# A nanobody against a Bradyrhizobium MarR regulator

The target was a MarR-family DNA-binding transcriptional regulator from Bradyrhizobium, and the starting design was a 118-residue nanobody.

Target sequence: MTEKEYPERTVRDFIWNIVEIHSQLEEIHKSWAQLLGISESQWLILMAIDELDEGRGVSGTAVANKLRIHPAFVTNQTKKLEKLGLLVRVTSPDDARFLEISLTQKALTDIANLSIKRQALNSTIFAELDEETLRYLNRRLSSIAKNSRLASQKLALGVL

Starting design: QVQLVEYGGGSVQAGGYLRLSCVASGSTSGIKLMGWYRQAPGKERELVASITGGGDTDYADSVKGRFTISRDNAKNTVYLQMNSLKPEDTAVYYCAAFLFVFFGGDYWGQGTQVTVSS

Residues are numbered sequentially along each chain, without an antibody numbering scheme. All structures were modelled, and all outcomes were predicted from those models rather than measured.

The nanobody sat across a largely helical surface. In CDR3, F102 lay against target W43, L46, M47, D50 and I111, with F98, F100, V101 and F103 making contacts around it. K32 in CDR1 formed a salt bridge with target D50. CDR2 residues T52 and D56 rested on target Q105, while framework Y37, L47 and W108 covered target N113 and I116.

Each candidate was compared with the parent, the best design up to that point.

## K32E and D56T

This pair was predicted to bind far worse. No reliable pose emerged, so the new contacts were unknown. Glutamate would put a negative charge where lysine had paired with target D50, a plausible cause, although D56T also altered a contact with target Q105.

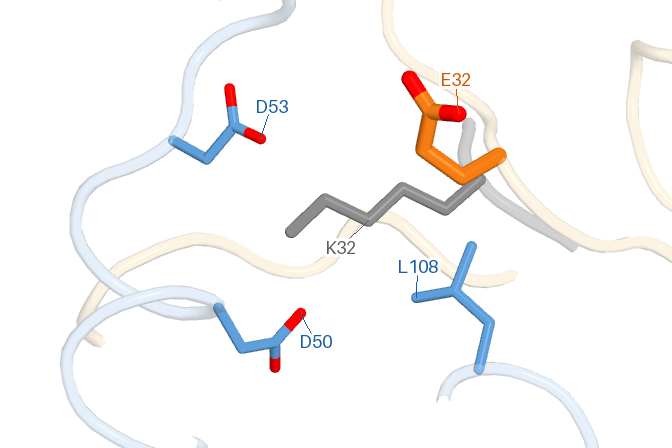
K32E, laid onto the parent's pose, is shown near target D50, D53 and L108, with the old side chain gray, the new one orange and target residues blue. These views use one predicted model apiece and draw its polar contacts as dashes; the text follows the consensus of the predictions, so the two can differ.

## F100G

Removing this CDR3 ring was predicted to be neutral. Phenylalanine had lain against target D50 and E51, whereas glycine only grazed D50. A nonpolar ring probably gained little from two acidic neighbours.

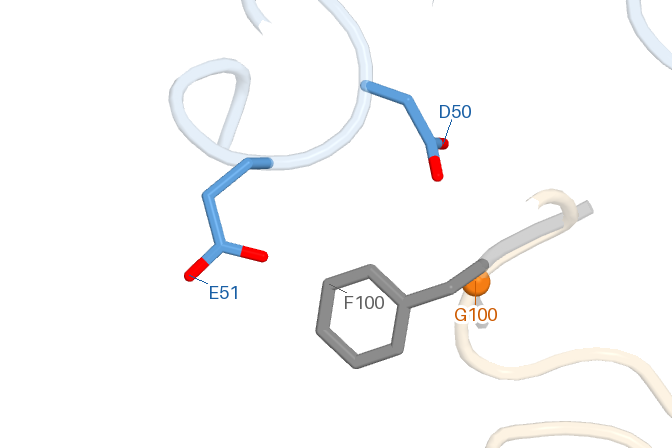
F100G is shown with target D50 and E51.

## T52S

Predicted affinity was essentially unchanged. Serine replaced threonine's packing against target Q105 with side-chain and backbone hydrogen bonds, apparently an even trade.

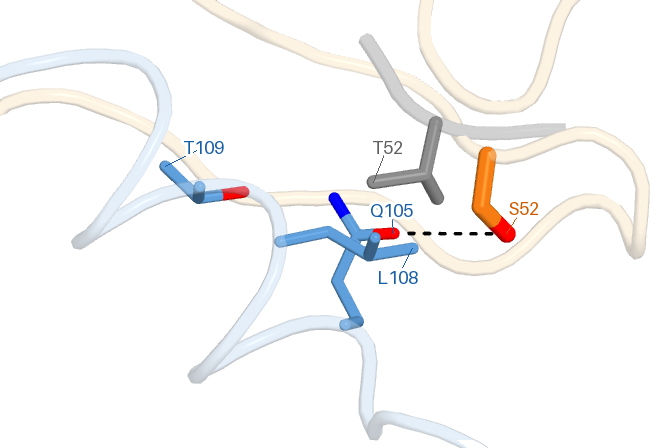
T52S is shown with target Q105, L108 and T109.

## G53A

This CDR2 mutation was predicted to be beneficial, and the candidate became the parent. Glycine had made no steady contact and alanine only brushed target Q105, so contacts hardly explained the gain. Alanine may have restricted the loop's flexibility.

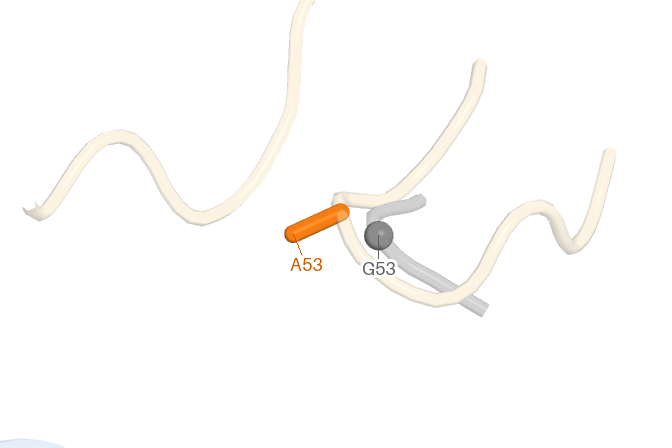
G53A is shown with no target residue close enough to be drawn.

## F102Y

Predicted affinity decreased sharply, and the complex could not be modelled with confidence. Phenylalanine had fitted among target W43, L46, M47, D50 and I111, with its backbone bonded to R118. Tyrosine adds only a hydroxyl, suggesting that this mostly hydrophobic pocket lacked room or a polar partner for it.

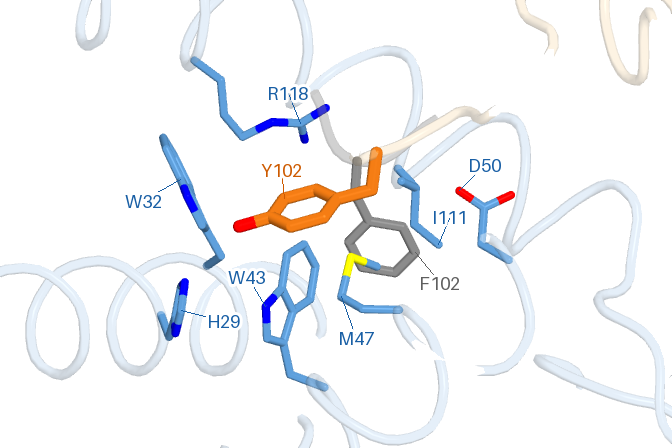
F102Y is shown with target H29, W32, W43, M47, D50, I111 and R118.

## T52N, D58S and V101M

Together these were predicted to bind far better, and all three were carried forward. In CDR2, N52 preserved the hydrogen bond and packing that threonine made with target Q105 in this parent. D58 had sat on target T109 near the like-charged D110; serine removed that charge and hydrogen-bonded to target Q105 and T109.

In CDR3, M101 kept valine's contacts with target L108, I111 and A112 and added packing on D50, while one backbone bond switched from target S115 to R118. Framework Y37 also gained a bond to the backbone of target A112. Reduced repulsion and fuller packing were both plausible, but no mutation could be credited alone.

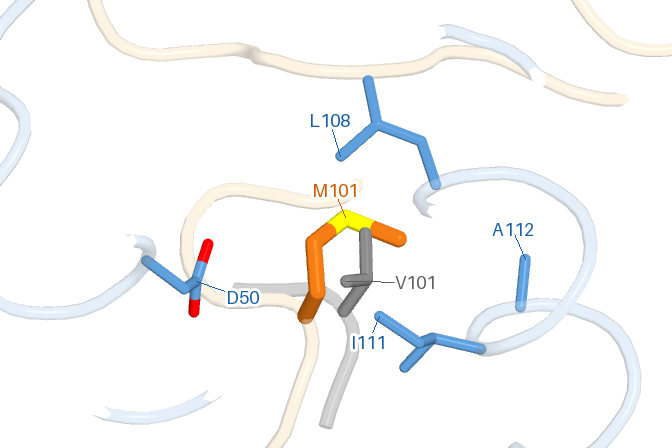
V101M is shown with target D50, L108, I111 and A112.

## F100G and G104P

The combination was predicted to be strongly deleterious. F100 had only skimmed target D50 and E51, and G104 had no steady partner. G100 and P104 made backbone bonds to target R118 and N122, respectively, but binder S58 lost both its hydrogen bonds. Since F100G had been neutral earlier, the likelier cause was proline reshaping CDR3.

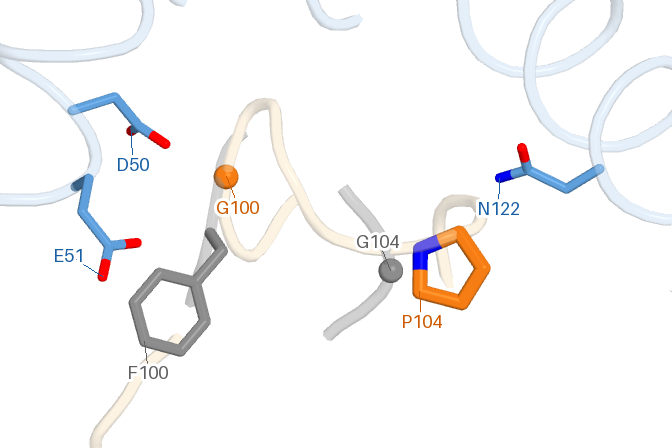
F100G and G104P are shown with target D50, E51 and N122.

## F100G, G104P and D106H

Predicted affinity was much lower than the parent's. G100 again bonded to target R118, while P104 made only glancing contacts. H106 exchanged aspartate's hydrogen bond to target Q119 for contacts with A112 and S115, and framework Y37, R45 and L47 lost contacts. Histidine evidently did not rescue the other two mutations.

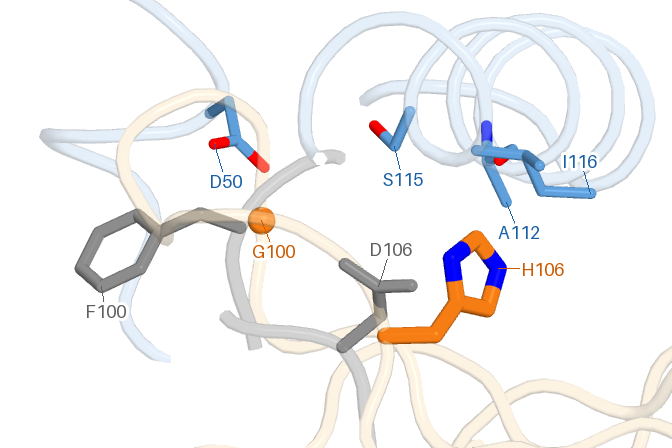
D106H and F100G are shown with target D50, A112, S115 and I116, with the old binder laid onto the new pose.

## S50E

This CDR2 candidate was predicted to bind far worse. Serine had hydrogen-bonded to target Q105 and T109, but glutamate reached only T109. Framework Y37 and L47 also lost their contacts with target A112, suggesting that the longer, charged side chain pushed this face away.

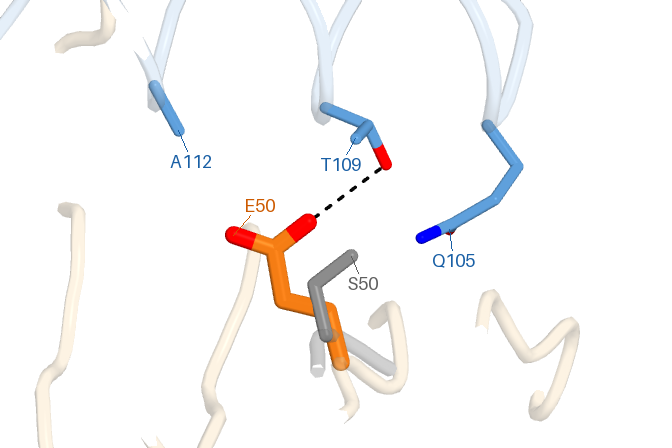
S50E is shown with target Q105, T109 and A112.

## T28I and F100G

These mutations were predicted to be harmless, and the parent stayed. CDR1 position 28 made no steady contact as either residue, and position 100 remained marginal without its ring. Binder M101 lost contact with target I111 at no evident cost.

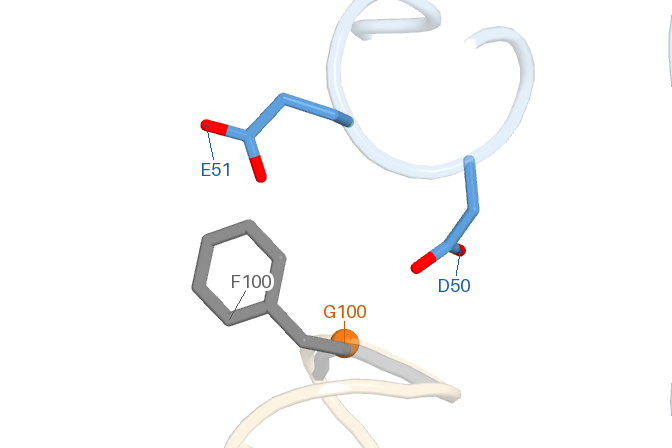
F100G is shown with target D50 and E51.

## F100Y and G105P

Predicted affinity increased, and this candidate became the parent. Tyrosine settled against target E51, which phenylalanine had scarcely reached. P105 made a backbone hydrogen bond to target Q119, where glycine had had no steady partner. A more polar ring might suit the acidic edge, and proline might steady CDR3, but their effects were not separated.

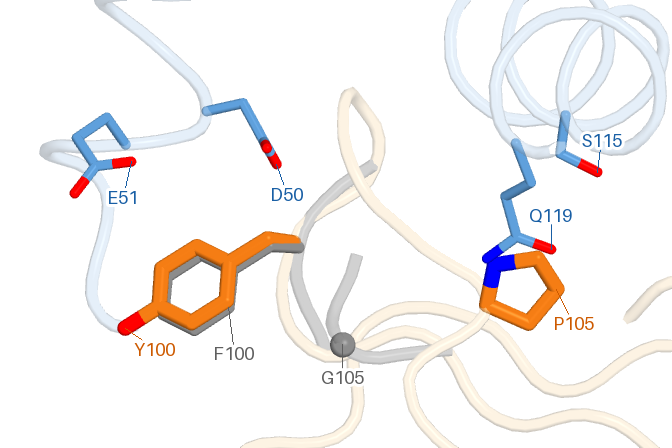
F100Y and G105P are shown with target D50, E51, S115 and Q119.

## S58G

The mutation was predicted to be neutral and was not kept. Glycine gave up serine's hydrogen bonds to target Q105 and T109, while framework L47 regained contact with target N113. Those bonds thus seemed dispensable, hinting that any earlier benefit from D58S lay in removing aspartate.

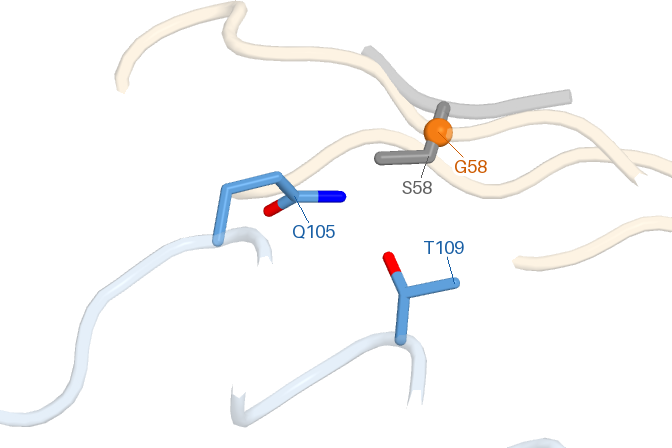
S58G is shown with target Q105 and T109.

## N52L, S58I and F102V

This trio was predicted to be very harmful. L52 and I58 rested on target L108 and T109, respectively, but could not make their predecessors' side-chain hydrogen bonds. V102 stayed in the pocket yet no longer reached target L46. An underfilled pocket and a greasier CDR2 could both have contributed.

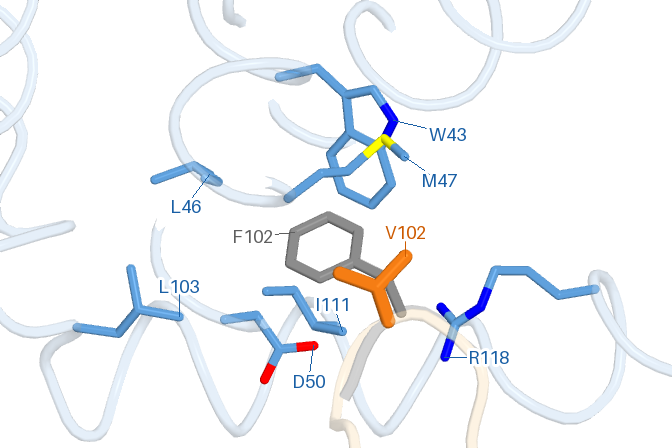
F102V is shown with target W43, L46, M47, D50, L103, I111 and R118.

## K32R, L33V and S58F

The candidate was predicted to bind much worse, and its pose was too uncertain to interpret. In the parent, K32 had paired with target D50, L33 with L108, and S58 with Q105 and T109. Arginine preserved the charge, so its shape, the shorter valine or the bulky phenylalanine may have been responsible.

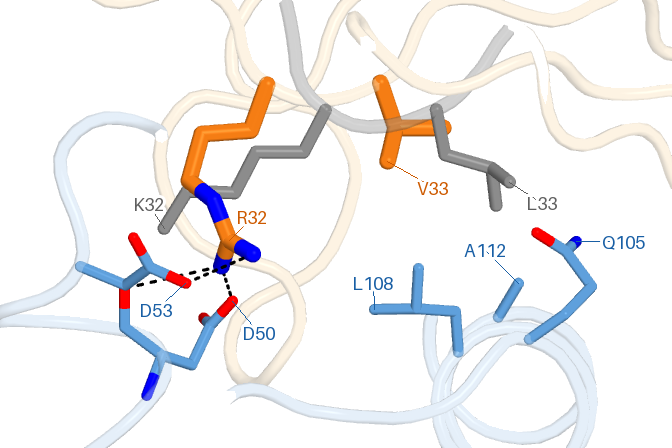
K32R and L33V are shown with target D50, D53, Q105, L108 and A112.

## S58D and P105T

Predicted affinity decreased greatly. Aspartate made only faint contact with serine's partners, target Q105 and T109, and threonine lost proline's backbone bond to target Q119. Restoring a negative charge near target D110 may have hurt, as may loosening CDR3.

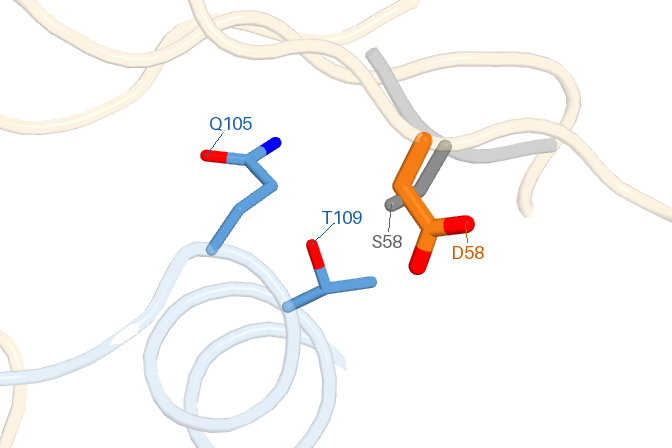
S58D is shown with target Q105 and T109.

## K32H and P105Q

This pair was predicted to be highly deleterious. Histidine still hydrogen-bonded to target D50 but, being mostly uncharged, did not reproduce the salt bridge. The binder's new glutamine at 105 lost the bond to target Q119 and found no steady partner. Either loss could have mattered.

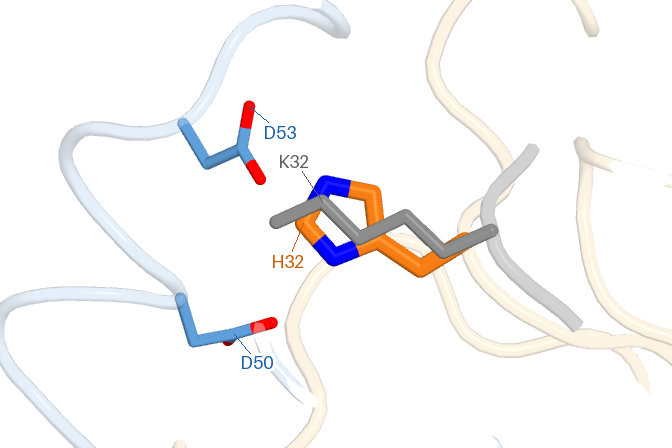
K32H is shown with target D50 and D53.

## G104Q

Predicted affinity was lower. Glutamine lay against target Q119, but the backbone bonds from binder G104 and P105 to that residue disappeared. Binder Y100 and F103 also lost their contacts with target E51 and M47. Glycine probably allowed a loop shape that larger residues disfavored.

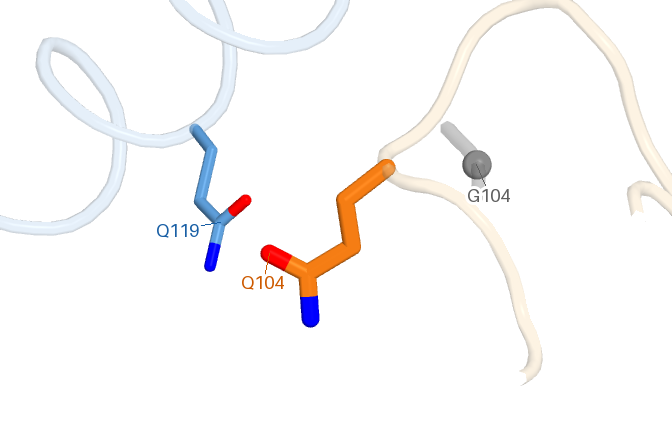
G104Q is shown with target Q119.

## K32N, F98W and M101L

These three were predicted to bind far worse. Asparagine lost the salt bridge and hardly reached target D50. In CDR3, W98 stayed on target A112 and hydrogen-bonded to S115, while L101 kept contact with target L108 and traded packing on D50 for I111. The missing charge was a likely contributor, though it was not isolated.

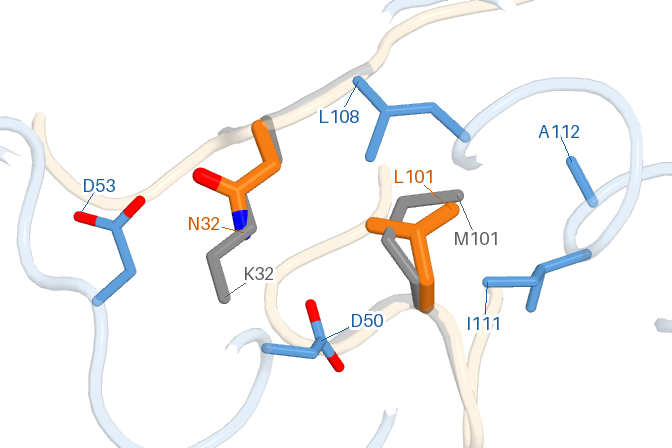
M101L and K32N are shown with target D50, D53, L108, I111 and A112.

## The final design

The best design was the F100Y and G105P candidate, which also carried T52N, G53A, D58S and V101M. It had a confidently modelled interface and was predicted to bind far better than the starting design.

Final sequence: QVQLVEYGGGSVQAGGYLRLSCVASGSTSGIKLMGWYRQAPGKERELVASINAGGDTSYADSVKGRFTISRDNAKNTVYLQMNSLKPEDTAVYYCAAFLYMFFGPDYWGQGTQVTVSS

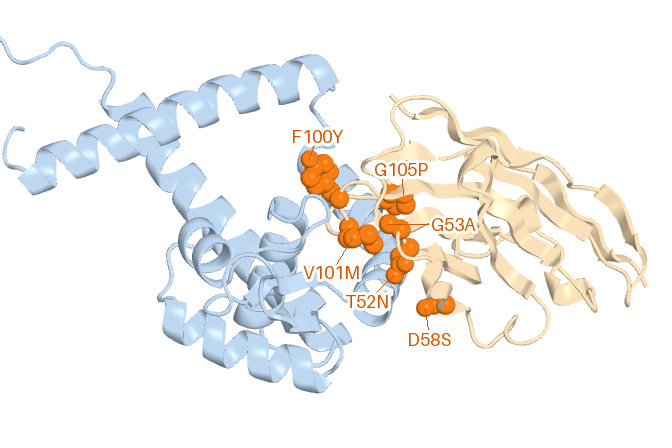
The final complex is shown with the target pale blue, the binder pale orange and side chains that differ from the start as orange spheres.

## What this target wants from a binder

The predictions favor phenylalanine at binder position 102, filling the pocket around target W43, L46, M47 and I111, with hydrophobic M101 and F103 alongside. They also favor lysine at 32, paired with target D50. Every candidate replacing that lysine had much lower predicted affinity, though each carried other mutations too.

Facing target Q105 and T109, the models favor small, uncharged CDR2 residues: serine at 50, a compact polar residue at 52, alanine at 53, and serine or glycine at 58. Near target Q119, they favor glycine at 104 followed by proline at 105, the latter gained together with tyrosine at the otherwise tolerant position 100. Framework Y37, R45, L47 and W108 covered target A112 and I116, and E44 paired with target K117, but none was mutated.

The predictions argue against tyrosine at 102, glutamate at 50 and replacing glycine at 104. Less directly, they disfavor a smaller residue at 102, acidic residues at 32 or 58, and bulky hydrophobic residues at 52 or 58.